Designing a minibinder against a gluconate 2-dehydrogenase subunit 3 family protein

The target is a gluconate 2-dehydrogenase subunit 3 family protein from Roseobacteraceae, or possibly one domain of it.

Target sequence: MFQPDRISRRAAILNTLAAFFAAVSGLPGHAQQVSATIDADTLAAFVDILLPADDLSPAASALGVPAELEEFGRDEPQFGRLLAVGTSWLNQTGSGPFHALTPGDQALVVDWMSRSDFNQIPRRFFHLVRLVSIELYYARPEAIAGFPVAVAPQPDGYPPPWS

Its site combines helical residues, including L50, R130, L131, I134, E135 and Y138, with loops bearing D54, S57 and F147. The binder is a helical protein of 80 residues.

Starting binder: MDEEEEEIYEELLELGEELLKEDDPSKREKIYEKIIYIFEYYASEHNPYSLFQFLVDKGDYNDKRVLLLIRILFEYFFSD

The two are predicted to dock like this:
């Protein structure tokens, strides 16, 4: 069966990216000064701070969210550049690349990003990656398989795969 | 900030915290229904995607209540 919710979600994400970058198109200097290469290990570590494993669900990296973010970066090049700029920035905040920092230091960096100036690259990376990552994450059945609020009085009432 | 939106956010957080702590299926269902009532109210004034963005904008990234609320929103409005 065709899965229209995932395709519809992809279209919604692409529309969100396009709208976001139309609103911020006046920021050329920072995007031009950064490596074009996305650090996949740093991106995975970053999204795992946002969507960590818990008793109910795996971490975002375990569900393939970083790879999906990079795919969206290929479809929306400004997003791909933001991923490259943002992961490069994360790698310059401590004594080594972000993915090699302690979990405590990673959390401090992300906390700072979450409160930083909306007109600066670190905050925009944080905001947009968080928005897209959450949407990608909850498209996965594994992210909601332990969902405790589904009212399923019947023994076989587990959530459909498309949720 | 809109005073109504702040009240909506605060009520949703209280309900999310109650749901995280509640083990009784019947009580969990009642809390869920209250959350859905508020979601439908907000979506009727705006739309479900704006509600998603509202929770992301208002919510701290590490708040388990916010993630729970977003999970419920996606199941209710964005799944088949």
């Amino acid at each position: 069966m065709f899965q229209p919710d995932r395709i519809s979600r992809r279209a919604a994400i692409l529309n969100t990216l396009a709208a976001f970058f139309a609103a911020v198109s006046g920021l050329p200097g920072h995007a031009q000064q950064v490596s074009a290469t996305i650090d996949a290990d740093t991106l995975a570590a970053f999204v795992d701070i946002l969507l960590p494993a818990d008793d109910l669900s795996p971490a975002a990296s375990a569900l393939g969210v970083p790879a999906e973010l990079e795919e969206f970066g290929r479809d929306e090049p400004q997003f791909g550049r933001l991923l490259a700029v943002g992961t490069s920035w994360l790698n310059q905040t401590g004594s080594g690349p972000f993915h090699a920092l302690t979990p405590g230091d990673q959390a401090l960096v992300v906390d700072w990003m979450s409160r930083s100036d909306f007109n600066q690259i670190p905050r925009r990376f944080f905001h947009l990656v968080r928005l897209v990552s959450i949407e990608l994450y909850y498209a996965r059945p594994e992210a909601i398989a332990g969902f405790p609020v589904a009212v399923a009085p019947q023994p076989d009432g587990y959530p459909p795969p498309w949720s | 900030m809109d005073e109504e939106e702040e009240e909506i956010y605060e009520e949703l957080l209280e309900l999310g915290e109650e749901l995280l702590k509640e083990d009784d299926p019947s009580k969990r269902e009642k809390i869920y229904e209250k959350i859905i009532y508020i979601f439908e109210y907000y979506a009727s004034e705006h739309n479900p995607y704006s509600l998603f963005q509202f929770l992301v904008d208002k919510g701290d990234y590490n708040d388990k209540r916010v993630l729970l609320l977003i999970r419920i929103l996606f199941e209710y409005f964005f799944s088949d």

All structures and effects on binding described here come from computer prediction, not from laboratory measurement. Each design adds mutations to the best binder so far, called the incumbent, and is compared with it.

Design 1. What happens with P48V in binder helix 3 and Y76K in helix 4? Prediction: binding is about as strong, and the starting binder remains the incumbent. Neither position holds a steady contact with the target, before or after. The pose shifts and binder G59 loses its backbone hydrogen bond to target R130, at no evident net cost.

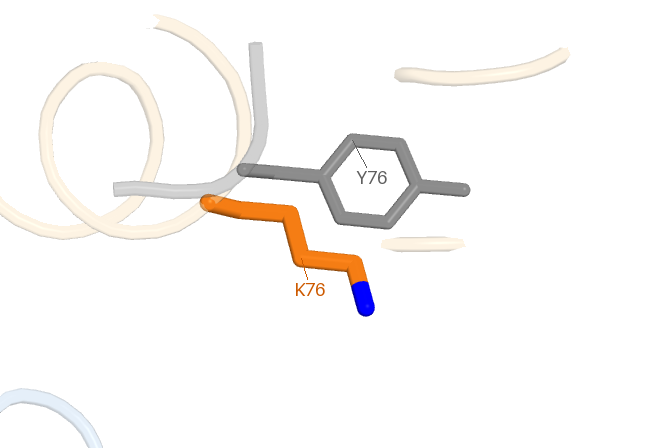
Y76K, with no target residue near enough to draw; close-ups show old side chains in gray, new ones in orange and target residues in blue. Throughout, dashed lines are the polar contacts of just the one model drawn; some don't hold up in repeat predictions, and the text doesn't count them.

Design 2. How does the binder respond to F52I in helix 3 and R71M in helix 4? Prediction: affinity is much lower, so both are dropped. Binder F52 lies against target L131, I134 and E135, whereas the smaller isoleucine only grazes L131. Methionine keeps R71's nonpolar contacts but loses its hydrogen bond to target S57. The pose moves, and hydrogen bonds to target E135 and R130 also break. Lost aromatic packing is a plausible cause, though the pair leaves it unproven.

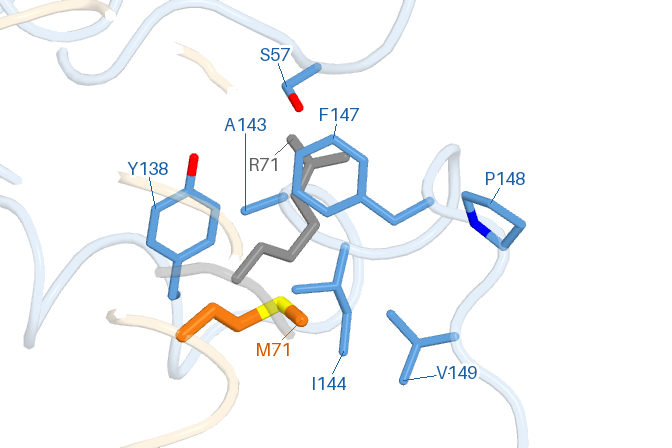
R71M with target S57, Y138, I144, F147 and V149.

Design 3. What about F52Y and D57P, both in helix 3? Prediction: the incumbent's binding is far stronger, and this design finds no reliable placement on the target. Tyrosine adds a hydroxyl that may fit poorly beside target L131 and I134. Binder D57 only brushes target H127, but proline could distort the helix. Either might be responsible.

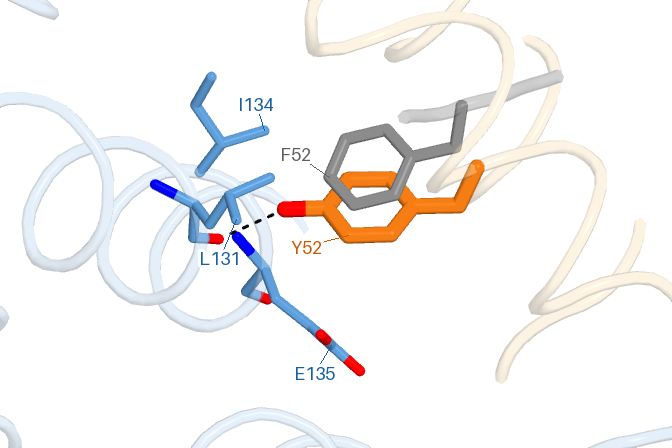
F52Y with target L131, I134 and E135.

Design 4. What follows from the loop mutation G59I with L67E in helix 4? Prediction: binding is much weaker, with no trustworthy bound structure, and the pair is discarded. Binder G59 hydrogen-bonds to target R130 through its backbone, perhaps in a conformation that branched isoleucine resists. Binder L67 lightly touches target L50, L51 and Y138, and glutamate there could be repelled by nearby target D54.

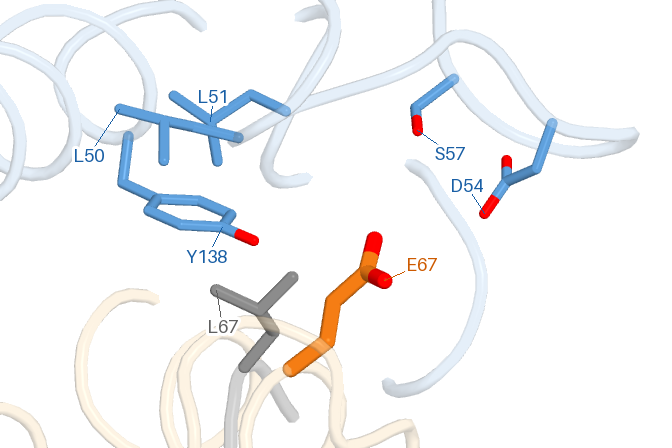
L67E with target L50, L51, D54, S57 and Y138.

Design 5. Where do Y49L in helix 3 and R71E in helix 4 lead? Prediction: affinity is lower, so the incumbent stays. Binder Y49 hydrogen-bonds to target T16 and E135, which leucine's side chain cannot do. Glutamate at 71 still meets target Y138, I144 and F147 but loses the bond to S57. In the shifted pose, binder F77 and F78 reach the target's N-terminal stretch, apparently without making up the loss.

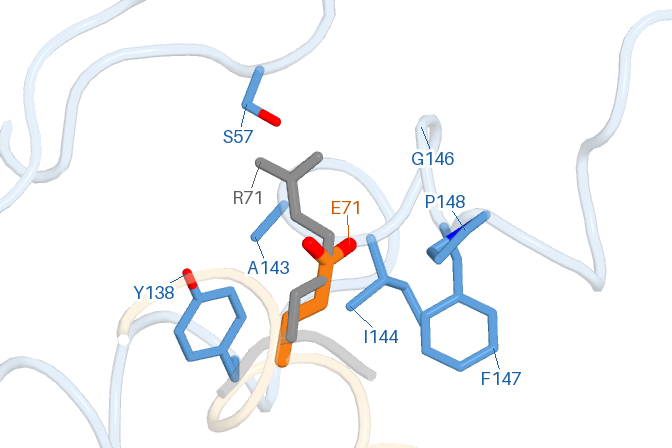
R71E with target S57, Y138, I144 and F147.

Design 6. How does the loop mutation Y61D fare alongside L67I? Prediction: binding is far weaker, no dependable pose emerges, and neither mutation is kept. Binder Y61 nestles among target L50, V110, D111, S114, F126 and R130. Short, charged aspartate probably cannot fill this partly hydrophobic pocket. L67I is a milder swap at a marginal contact, making Y61D the likelier cause.

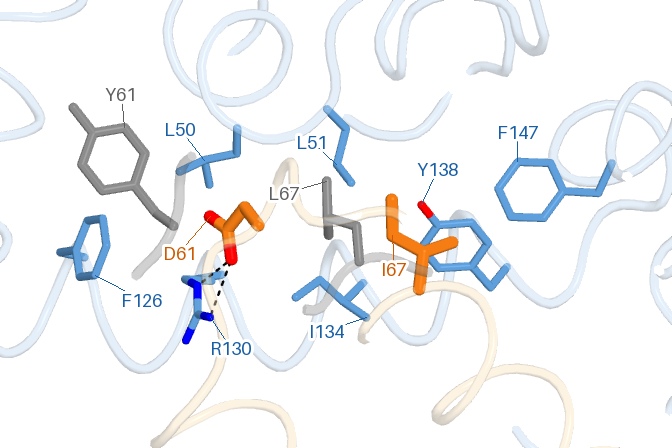
Y61D and L67I with target L50, L51, F126, R130, I134 and Y138.

Design 7. What is the effect of F52N with Y61E? Prediction: affinity is much lower and the placement is uncertain, so the starting binder stands. Both aromatic rings give way to polar groups, one facing target L131 and I134, the other L50 and F126. Burying such groups likely costs hydration while supplying less packing.

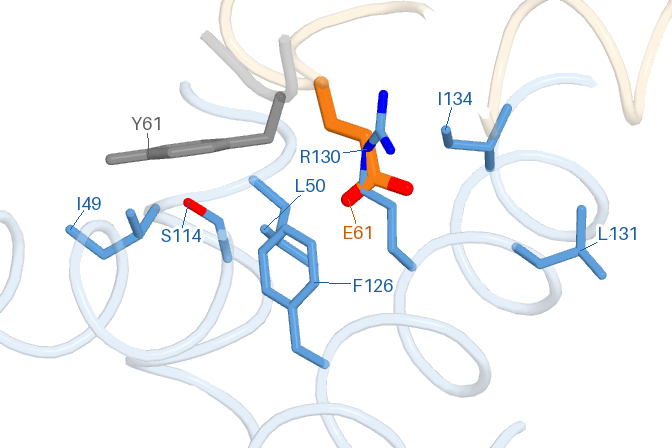
Y61E, overlaid on the earlier design's pose, with target L50, S114, F126 and R130.

Design 8. What comes of the loop mutation N47G with I70Y in helix 4? Prediction: binding is stronger, and this becomes the incumbent. Tyrosine keeps isoleucine's contacts with target I134 and Y138 and adds a hydrogen bond to R130, so it suits a spot where nonpolar surface meets a polar partner. That probably explains the gain, although N47G, which has no steady target contact, could help through the fold. Binder R28 loses its packing against target P148.

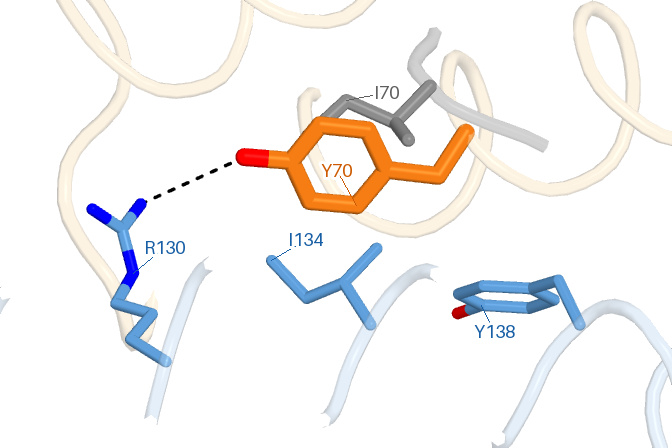
I70Y with target R130, I134 and Y138.

Design 9. What do L67R and S79N, near the binder's C terminus, do? Prediction: affinity is higher, and both are carried forward. Where leucine made only glancing contact, arginine rests against target L51 and P52, hydrogen-bonds to the P52 backbone and Y137, and forms a salt bridge with D54. Its length and positive charge seem well matched to this acidic loop. Position 79 merely loses a faint touch on target R6, so L67R is the likelier contributor.

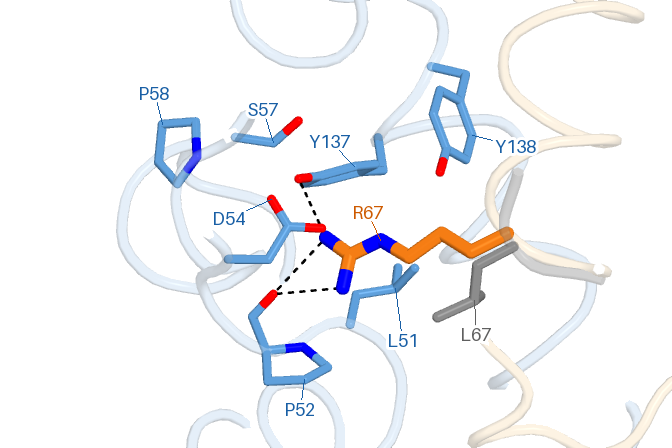
L67R with target L51, P52, D54, Y137 and Y138.

Design 10. How do E29W in helix 2 and F78Y in helix 4 compare with the incumbent? Prediction: affinity is essentially level, and they are not adopted. Tryptophan trades contact with target V151 for A152 and P160, while tyrosine settles more firmly against target R9. As the pose shifts, binder R71 moves its hydrogen bond from target S57 to the I144 backbone. Extra bulk at these edges seems to buy little.

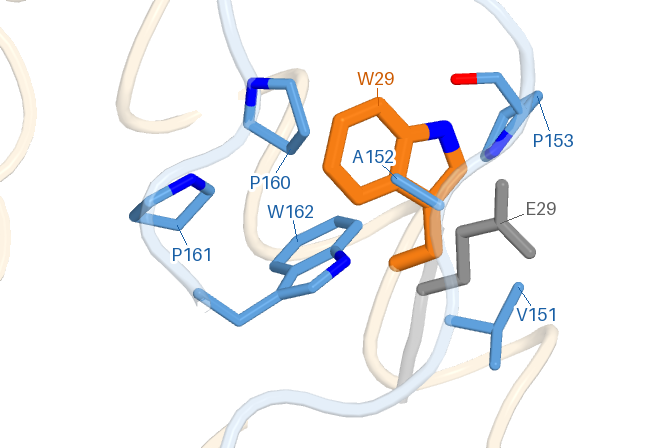
E29W with target V151, A152, P160 and W162.

Design 11. What results from Y61V together with Y70R? Prediction: binding is much weaker, with no credible docked arrangement, and both tyrosines stay. Valine is hydrophobic but probably too small for the pocket by target L50 and F126. Arginine at 70 replaces the ring lying against target I134 and Y138 and brings positive charge toward R130. Their separate effects are unknown.

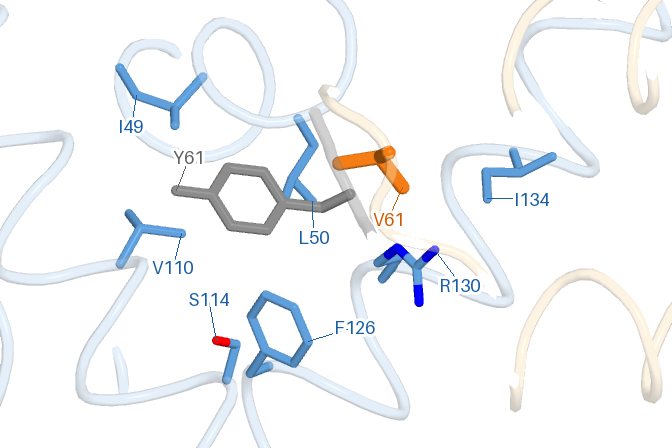
Y61V, overlaid on the earlier design's pose, with target L50, V110, F126 and R130.

Design 12. And E40A in helix 2 with L68F in helix 4? Prediction: affinity is far lower, and the incumbent holds. Position 40 has no steady target contact either way. Leucine at 68 skims target P148, while phenylalanine leans on F147. However, the pose shifts, separating binder I72 from target F147 and binder Y32 from target V149. The larger ring may crowd out its neighbors, though E40A could also affect the fold.

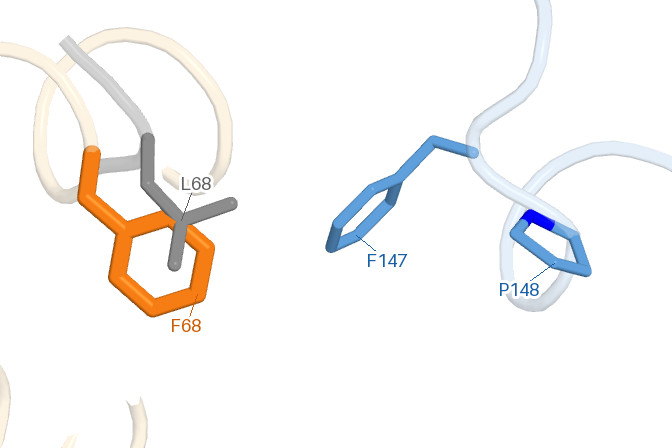
L68F with target F147 and P148.

Design 13. What does the loop mutation D60K do with F74S in helix 4? Prediction: much weaker binding rules the pair out. Binder F74 covers target E135 and Y138, whereas small, polar serine scarcely reaches Y138. The pose changes, and binder I72 leaves target F147. Losing the ring is the clearest explanation, but position 60 remains at the fringe of target R130, where lysine could add repulsion.

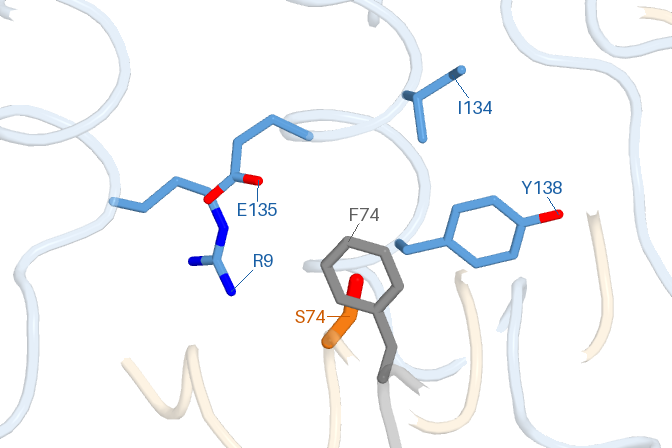
F74S with target R9, I134, E135 and Y138.

Design 14. How does Y76K fare when paired with F78L, also in helix 4? Prediction: binding is stronger, giving a new incumbent. The old rings only brush target Q154 and R9, respectively, and neither replacement makes a steady contact. Binder N79 gains a hydrogen bond to the backbone of target Y138, perhaps because the binder's tail can settle differently. Y76K brought no gain in design 1, but its partner and background differed, so F78L cannot take sole credit.

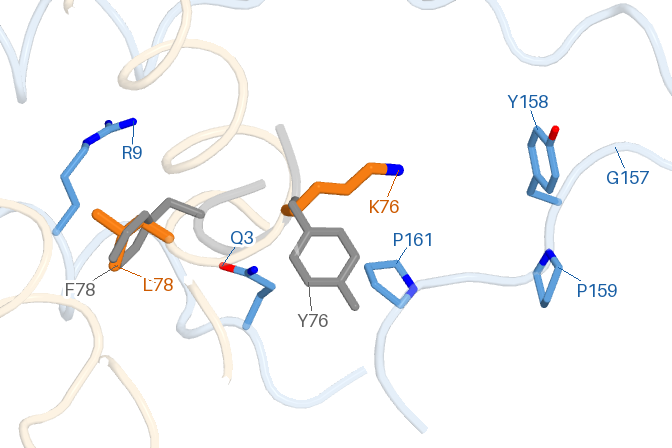
Y76K and F78L with target Q3, R9, Y158 and P159.

Design 15. What happens with E29Q and E45K, both in helix 2? Prediction: affinity is about the same, and the incumbent is retained. Neither glutamate has a steady target contact in the incumbent. Glutamine just grazes target A150 and A152, and lysine finds no partner, so charge here appears to matter little.

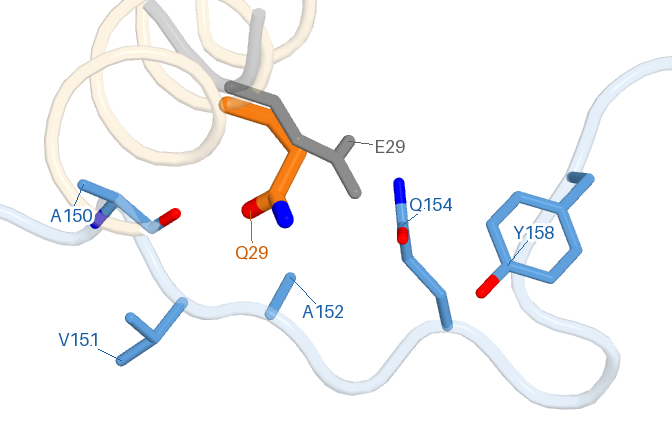
E29Q with target A150, V151 and A152.

Design 16. What about R67H with R71K in helix 4? Prediction: binding is roughly unchanged, and the incumbent stays. Both arginines form salt bridges with target D54, and binder R71 also hydrogen-bonds to target S57. These links vanish: histidine makes only slight contacts, and lysine lies against target Y138 and F147. Binder L68 also loses touch with target F147. The contacts do not explain the tie, which cautions against treating those salt bridges as essential.

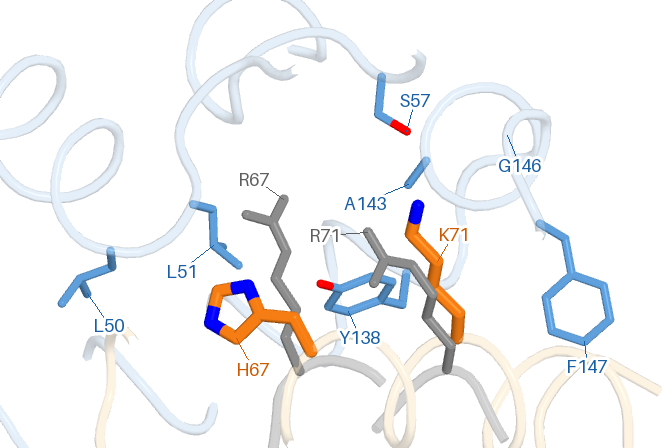
R67H and R71K with target L50, L51, S57, Y138 and F147.

The best binder overall is design 14, carrying N47G, L67R, I70Y, Y76K, F78L and S79N. Its predicted binding is far stronger than the starting binder's, and its interface is modelled with confidence.

Final binder: MDEEEEEIYEELLELGEELLKEDDPSKREKIYEKIIYIFEYYASEHGPYSLFQFLVDKGDYNDKRVRLLYRILFEKFLND

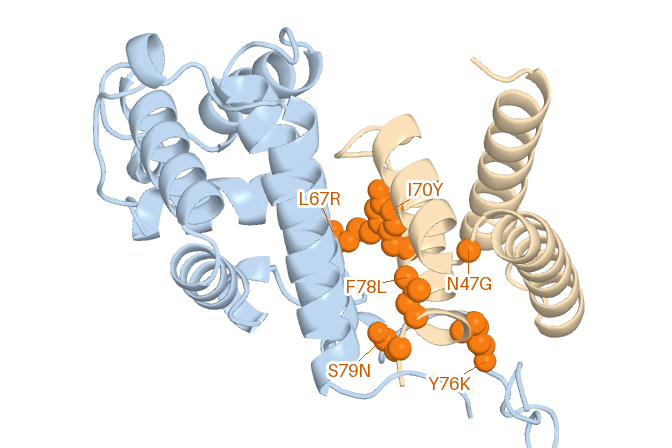
The final complex, with the target pale blue, the binder pale orange and side chains that differ from the start as orange spheres.

What does this target want? Since mutations came in pairs, each lesson is an inference. The predictions favor an aromatic core on the binder: Y61 in the pocket by target L50 and F126, F52 against target L131 and I134, and F74 over target E135 and Y138. They also favor tyrosines that both pack and hydrogen-bond, with binder Y49 reaching target E135 and binder Y70 reaching target R130.

Near target D54, arginines at binder positions 67 and 71 fit well, although histidine and lysine together give similar predicted affinity. Binder Y32, L68 and I72 provide nonpolar cover for target F147. At the edges, position 29 is tolerant, and K76, L78 and N79 are favored over the starting residues.

The predictions argue against shrinking the core aromatics or making them more polar, and against glutamate at binder position 67 or 71. Isoleucine in place of G59, proline at 57 and phenylalanine at 68 are also best avoided, as each appears in a design with much weaker predicted binding.